# Substitutions in a minibinder against a MoaD/ThiS family protein

The target was a MoaD/ThiS family protein from an Alphaproteobacteria bacterium.

Target sequence: MATVRFTSALKRFLAAPPAEVAGATVGEALAAVFEARPALRGYVLDDQGALRRHVAVYIGGEAVRDRVKLSDPIGPEDDIYVFQALTGG

Starting minibinder sequence: SNLNFPDFPRVDPVAYMEYYRRQTRGMSMAERMREFREMLKVIIRQAAREEGIPISDAEVERLADENAEDLRPLVETMARNQ

Here is the predicted structure of the unmutated complex.
């Protein structure tokens, strides 16, 4: 399973521990996280389902390329980092 | 910081990360983490400006430190891949 990790600034507002998720793409991995923790979705995605502009997602050391459909492939041992610089609210 | 982070028209963490990655090639992990914190401060201030949120220098420092430590494994991975 892939591991999705959030920055601690977000963790102060919501429970966002590392999540072990199944899925073939970043979008599927994030959807599994949001199914378990629906409140996280609005911090990560806009209302069209794309990554918010101030959010970066990294698979290992590489930025996600498809910010709209989130179709980037993932493997079962990938570390996925969800970075939000400012989550004041 | 020895880096002059670009002034993008809007917050773009991926663009800052790509600039950071190129400019820190060959640096030690200590230097990479120092520059990473400086990049995060720039991103945090720009995001606060875009959202109209007042933010103190102390809060910028705290958020940059926390985010840098959360993302240290990412920085380590980028260093190994270079």
């Amino acid at each position: 399973m892939a591991t999705v990790r959030f920055t601690s600034a977000l963790k102060r507002f919501l429970a966002a521990p590392p999540a072990e998720v199944a899925g073939a793409t970043v979008g599927e991995a994030l959807a599994a996280v949001f199914e378990a923790r629906p409140a996280l979705r609005g911090y990560v995605l806009d209302d069209q389902g794309a990554l918010r502009r101030h959010v970066a997602v990294y698979i290992g050391g590489e930025a996600v390329r498809d910010r709209v459909k989130l179709s980037d492939p993932i493997g079962p041992e990938d570390d996925i980092y969800v970075f939000q610089a400012l989550t004041g609210g | 910081s020895n880096l002059n982070f670009p002034d993008f028209p809007r917050v773009d963490p991926v663009a800052y990360m790509e600039y950071y990655r190129r400019q820190t090639r060959g640096m030690s992990m200590a230097e990479r983490m120092r520059e990473f914190r400086e990049m995060l401060k720039v991103i945090i201030r720009q995001a606060a400006r875009e959202e109209g949120i007042p933010i103190s220098d102390a809060e910028v420092e705290r958020l940059a430190d926390e985010n840098a430590e959360d993302l240290r494994p990412l920085v380590e991975t980028m260093a190994r891949n270079q």

All structures and effects on binding described here came from computation rather than measurement.

## Trial 1: I43L/E50F/D70Q

In the starting design, which was the first parent, I43 lay against target F83 and A85, E50 formed a salt bridge with target R53, and D70 rested on target T7 and S8, hydrogen bonding to the serine's side chain and backbone. The predicted effect of I43L/E50F/D70Q was negative, and the parent was kept.

L43 had no lasting contact, F50 exchanged the salt bridge for packing against target T87, and Q70 retained only a hydrogen bond to target S8. Any of these losses could have contributed.

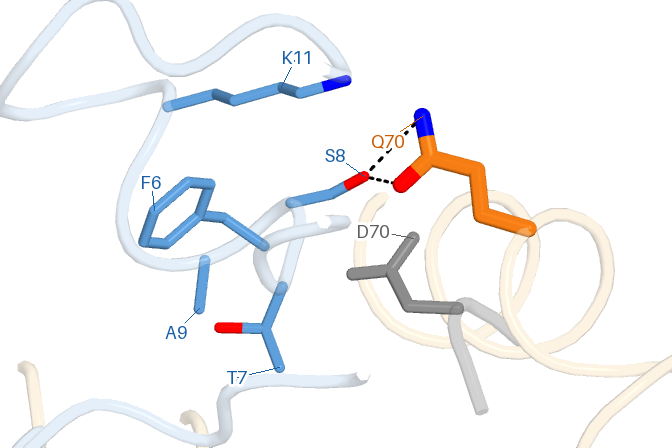
D70Q, with the old side chain in gray and the new in orange, is shown beside target T7, S8 and A9 in blue. These views use one predicted model apiece and draw its polar contacts as dashes; only those that persist from model to model count as bonds in the text.

## Trial 2: I55Q

I55, in a binder loop, only grazed target L86. Replacing it with glutamine was predicted to stabilize the complex, and this design became the parent.

Q55 settled against target T87, as did binder L63. A polar amide may have suited this loop position beside a threonine better than a hydrocarbon that found little to bury.

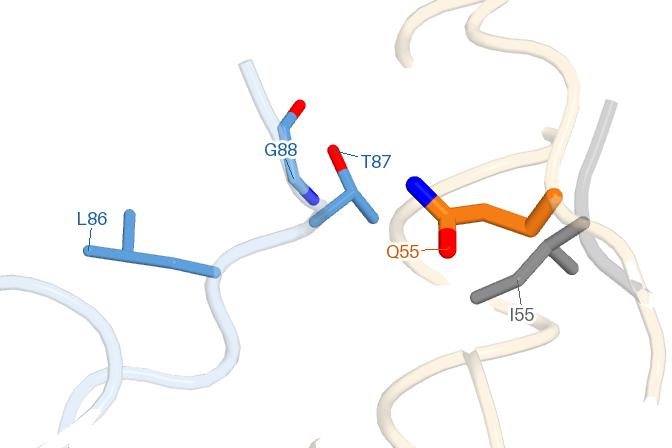
I55Q is shown with target L86, T87 and G88.

## Trial 3: I53E

In the same loop, binder I53 brushed target T87 and G88. The predicted effect of glutamate here was neutral, so the parent stood.

E53 made no persistent contact with the target. The isoleucine had probably contributed little, and the added charge found no partner.

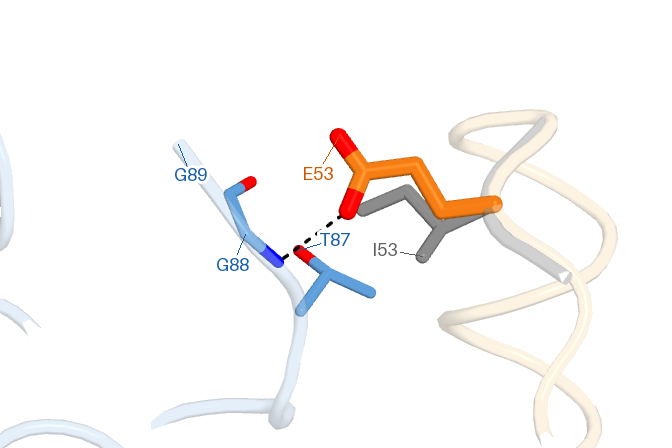
I53E is shown near target T87, G88 and G89, with the old binder laid onto the new pose.

## Trial 4: L63Y

L63, on the binder's third helix, leaned on target T87. Tyrosine at this position had a positive predicted effect and was carried forward.

Y63 packed against target A9 and hydrogen bonded to the backbone of target Q84. Binder E51 gained contact with target T87, while binder E59 lost a salt bridge to target R12. The benefit plausibly came from a ring and hydroxyl that together engaged separate stretches of the target chain.

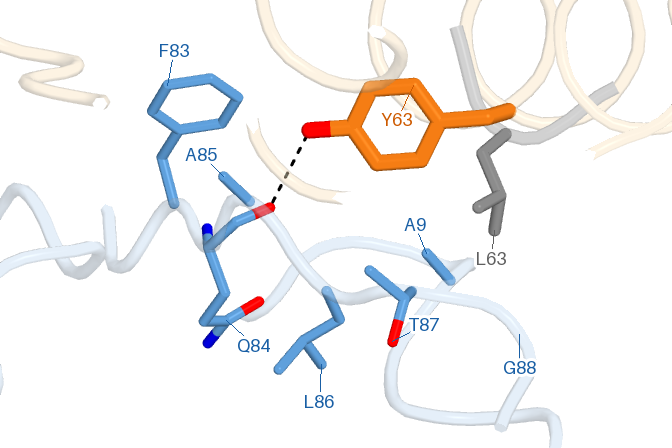
L63Y is shown among target A9, Q84 and T87.

## Trial 5: L74Y

Farther along that helix, binder L74 rested against the target's strand residues Y58 and Y81. L74Y was predicted to destabilize the complex strongly and was discarded.

The tyrosine kept those partners, reached target I59, G60 and G61, and hydrogen bonded to the backbone of target E62. However, binder P13 left target H54 and F83, and binder V14 left target A56. The larger ring may have made room for itself at the expense of the first helix's fit.

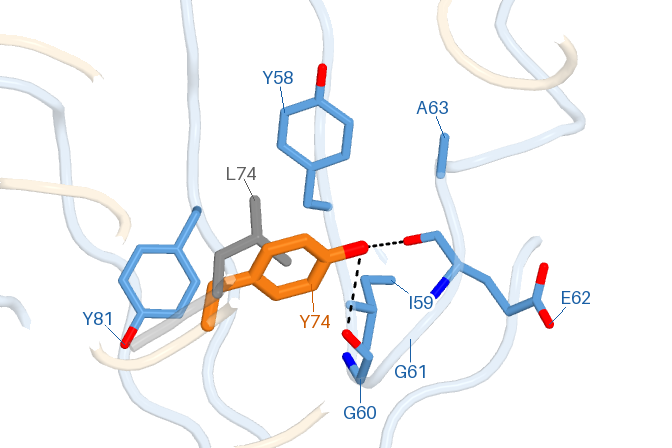
L74Y is shown with target Y58 through A63 and Y81.

## Trial 6: L71A

Binder L71, also on the third helix, nestled among target T7, Y81 and F83. Shortening it to alanine had a strongly negative predicted effect, and leucine was retained.

A71 made no steady contact with the target. New hydrogen bonds from binder E18 to target Y58, and from binder N67 to the target backbone at S8 and A9, did not compensate. A methyl group probably left a gap where leucine had covered aromatic surface.

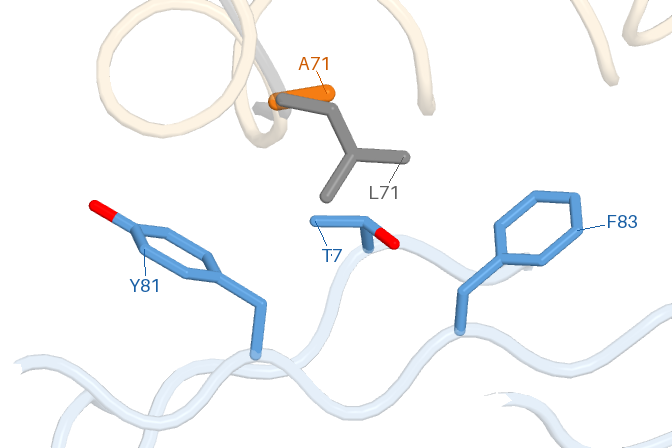
L71A is shown facing target T7, Y81 and F83.

## Trial 7: I44V

On the binder's second helix, I44 made only glancing contact with target A85, L86 and T87. Valine left predicted stability essentially unchanged and was not adopted.

V44 packed against target L86, and binder Y63 gained target L86 and T87, while binder E51 lost target T87. These small rearrangements along the target loop apparently balanced out.

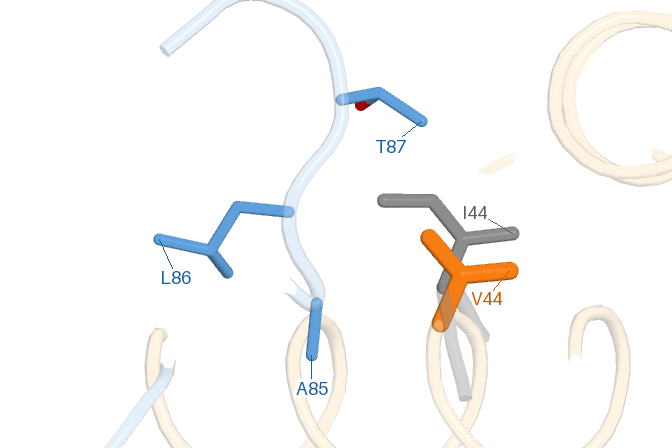
I44V is shown beside target A85, L86 and T87.

## Trial 8: Y63Q

The parent's Y63 touched target A9 and hydrogen bonded to the backbone of target Q84. With glutamine in its place, the predicted effect was negative, so tyrosine stayed.

Q63 merely skimmed target L86, and the return of the salt bridge between binder E59 and target R12 did not cover the loss. A flexible amide seemingly could not supply the ring's packing or reach.

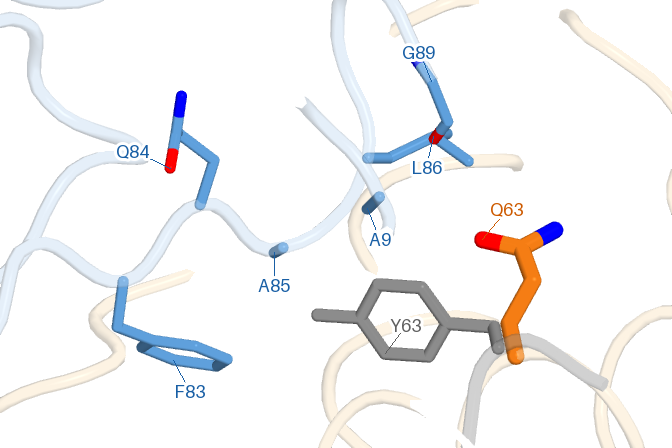
Y63Q is shown with target A9, Q84 and L86.

## Trial 9: M17F/Y63L/M78W

M17, on the binder's first helix, contacted target Y58. On the third helix, Y63 linked target A9 and Q84, and M78 lay over target G61. Together, M17F/Y63L/M78W were predicted to stabilize the complex, and all three passed into the parent.

F17 engaged target Y58 and F83. W78 covered target Y58 and G61 and hydrogen bonded to the glycine's backbone. The restored L63 touched target A9 and T87, without tyrosine's hydrogen bond. Since tyrosine had earlier outperformed leucine at 63, the new aromatic packing around target Y58 was the likelier source of the gain, although neither ring was tested alone.

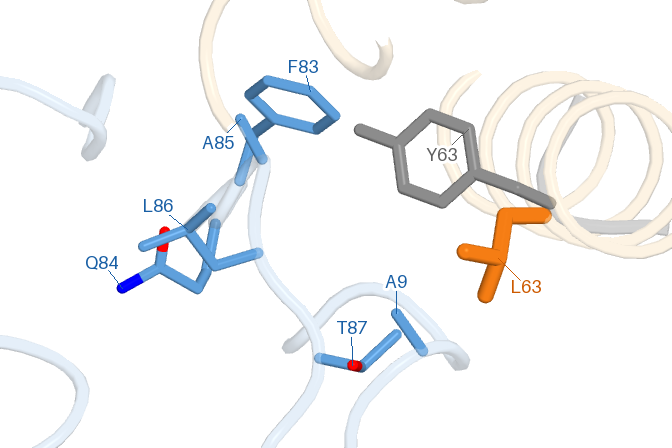
Y63L is shown among target A9, Q84 and T87.

## Trial 10: L74Y

In the new parent, L74 still sat against target Y58 and Y81. Tyrosine again had a strongly negative predicted effect and was rejected.

Y74 added contact with target G61 and a hydrogen bond to the backbone of target D79, but binder L71 lost target F83 and binder P73 lost target Y81. In both parents, the ring's added contacts came with losses elsewhere, suggesting that it was too bulky for this site.

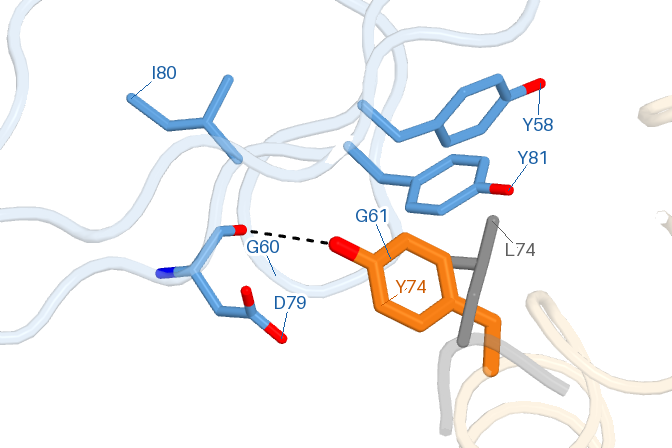
L74Y is shown with target Y58, G61, D79 and Y81.

## Trial 11: I44K

Binder I44 now only brushed target A85. Lysine was predicted neither to stabilize nor to destabilize the complex appreciably, and the parent remained.

K44 ran loosely along target F83 through T87, forming no salt bridge. Tolerance of both valine and lysine suggested that this position contributed little to the interface.

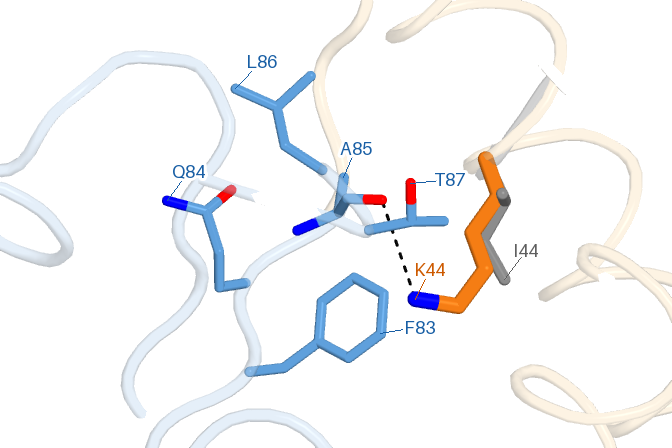
I44K is shown alongside target F83 through T87.

## Trial 12: P13W

P13, in the binder's first helix, fitted against target H54 and F83. The predicted effect of tryptophan was negative, and proline was kept.

W13 contacted target A9, A56, F83 and Q84, but the binder shifted on the target. Binder R10, V11 and V14 lost their respective contacts with target R53, H54 and A56. The indole probably could not fit where the compact proline had sat.

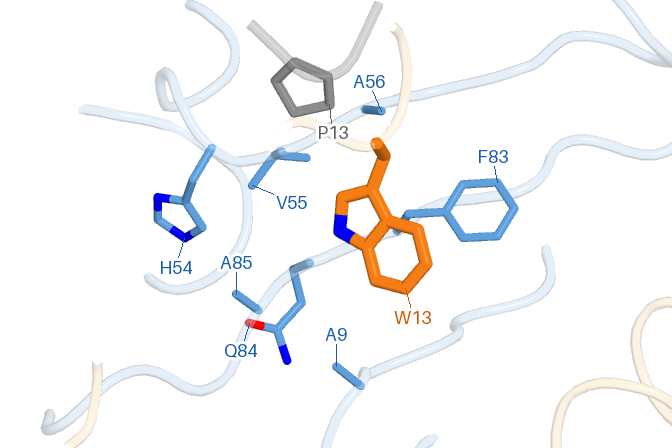
P13W is shown among target A9, H54, A56, F83 and Q84.

## Trial 13: V11D/E51K/W78N

Binder loop residue V11 touched target H54. E51, on the second helix, paired with target R53 and lay against target H54 and L86, while W78 engaged target Y58 and G61. V11D/E51K/W78N was predicted to destabilize the complex greatly and was dropped.

D11 gained a salt bridge to target R53 and a hydrogen bond to target H54. K51 traded the glutamate's contacts for a hydrogen bond to the backbone of target T87, and N78 scarcely reached target G61. Charge reversal near the arginine and loss of the indole were both plausible causes.

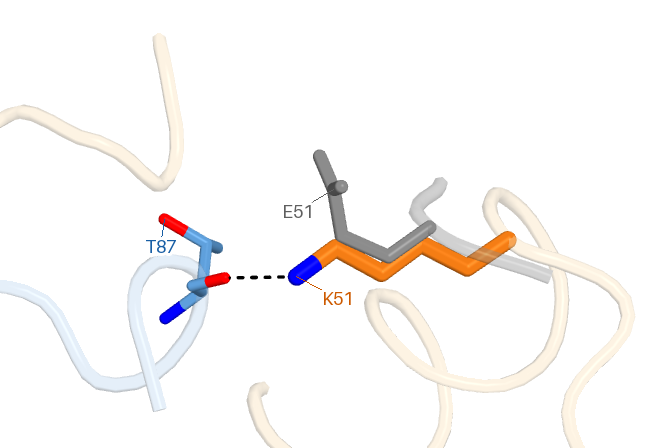
E51K is shown with target T87, with the old binder laid onto the new pose.

## Trial 14: D70Y

Binder D70 packed against target T7 and S8 and hydrogen bonded to the serine. Tyrosine made no appreciable difference to predicted stability, leaving the parent in place.

Y70 lay along target R5, F6 and T7 and hydrogen bonded to the F6 backbone, while binder V11 moved from target H54 to A85 and L86. One set of interactions had apparently replaced another of similar value.

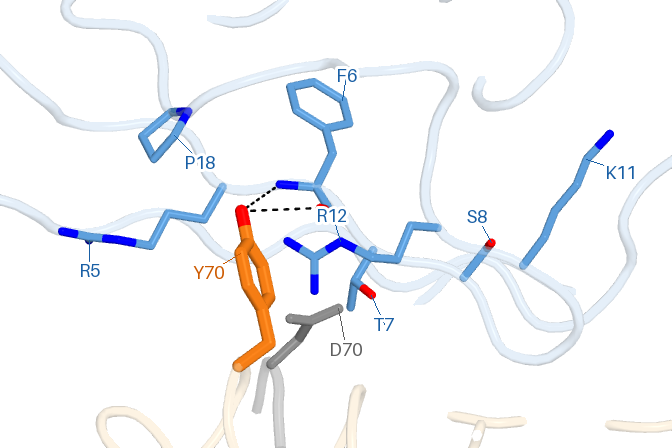
D70Y is shown beside target R5, F6, T7 and S8.

## Trial 15: F17L/A47M/Q55E

Binder F17 contacted target Y58 and F83, A47 on the second helix met target H54 and L86, and Q55 lightly touched target T87. For F17L/A47M/Q55E, the predicted effect was strongly negative, and none was retained.

Each new residue kept its predecessor's partners, so those contacts did not explain the result. Elsewhere, binder I43, E51 and L63 lost target F83, H54 and A9, respectively. Methionine may have crowded the interface, or leucine covered the aromatic surface less well, but no substitution was isolated.

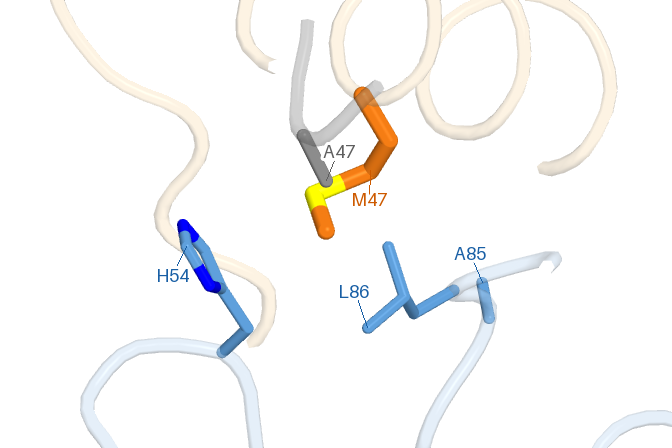
A47M is shown with target H54, A85 and L86.

## Trial 16: R62K

R62, on the binder's third helix, stood near the like charge of target R12. Exchanging it for lysine had a neutral predicted effect, and arginine stayed.

K62 had no regular target contact. Because lysine is also positively charged, the trial left open whether removing the charge would help.

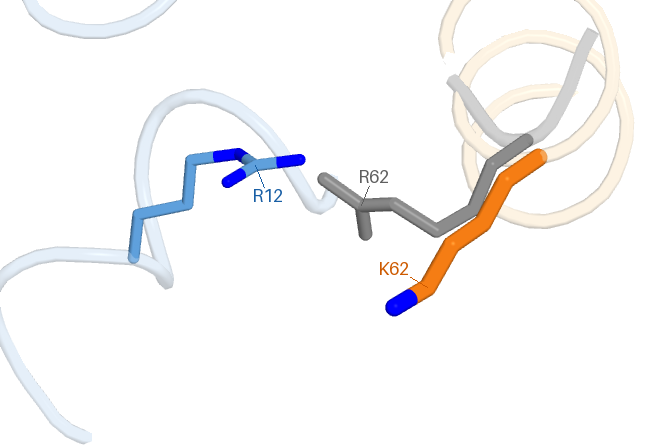
R62K is shown near target R12.

## Trial 17: V11S

Binder V11 rested against target H54. With serine there, the complex was predicted to be about as stable as before, and the parent was kept.

S11 hydrogen bonded to target H54, as did binder E51, while binder R10 no longer packed against target R53. Histidine can offer either packing or hydrogen bonding, which may explain the even exchange.

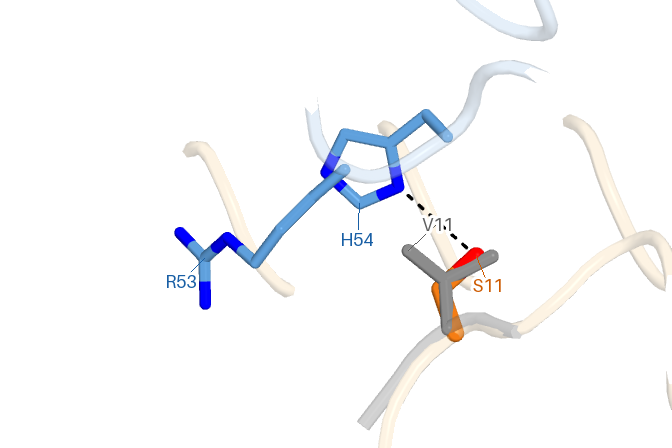
V11S is shown beside target R53 and H54.

## Trial 18: R10H/E51D/L74A

Binder loop residue R10 lay against target R53 despite their like charges. E51 formed a salt bridge with that target arginine and touched target H54 and L86, and L74 contacted target Y58 and Y81. R10H/E51D/L74A was predicted to destabilize the complex and was not carried forward.

H10 only grazed target R53, D51 lost the salt bridge, and A74 kept target Y81 but not Y58. All three side chains were shorter, so lost reach was a likely cause, though their shares could not be separated.

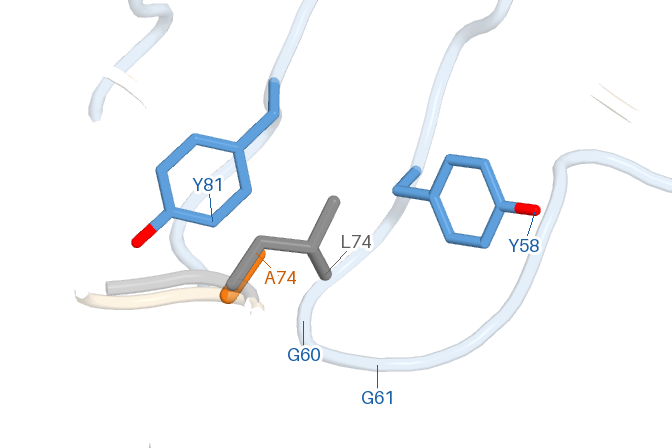
L74A is shown with target Y58, G60, G61 and Y81.

## The final design and what the predictions favored

The best design came from trial 9 and differed from the start by M17F/I55Q/M78W. Overall, these substitutions were predicted to stabilize the complex greatly, and the interface was modelled with confidence.

Final sequence: SNLNFPDFPRVDPVAYFEYYRRQTRGMSMAERMREFREMLKVIIRQAAREEGIPQSDAEVERLADENAEDLRPLVETWARNQ

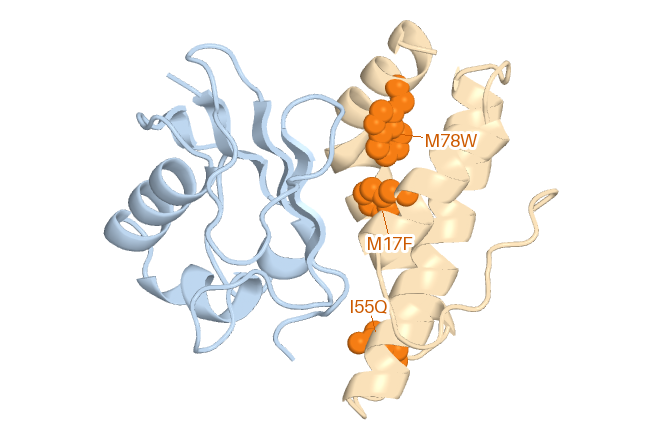
The final complex is shown with the target in pale blue, the binder in pale orange and the side chains that differ from the start as orange spheres.

The predictions favored well-fitted nonpolar cover for target Y58, Y81 and F83. Leucines at binder 71 and 74 had the clearest support. Binder F17 and W78, introduced together, extended that cover, and the tryptophan also hydrogen bonded to the backbone of target G61.

Around this core, the favored design placed compact P13 and A47 against target H54, and glutamates at 50 and 51 beside target R53, although positions 47, 50 and 51 were changed only in combinations. Glutamine was preferred to isoleucine at binder 55. Tyrosine or leucine at 63 could pack against target A9, and aspartate or tyrosine at 70 served about equally near target T7. Binder positions 11, 44, 53 and 62 tolerated the single substitutions tried.

The predictions argued against alanine at binder 71, tyrosine at 74, tryptophan at 13 and glutamine in place of tyrosine at 63. Less certainly, they disfavored giving up the salt bridges to target R53 or the rings at binder 17 and 78. Extra contacts from a larger side chain did not ensure a predicted gain, particularly when neighboring residues lost their packing against target F83.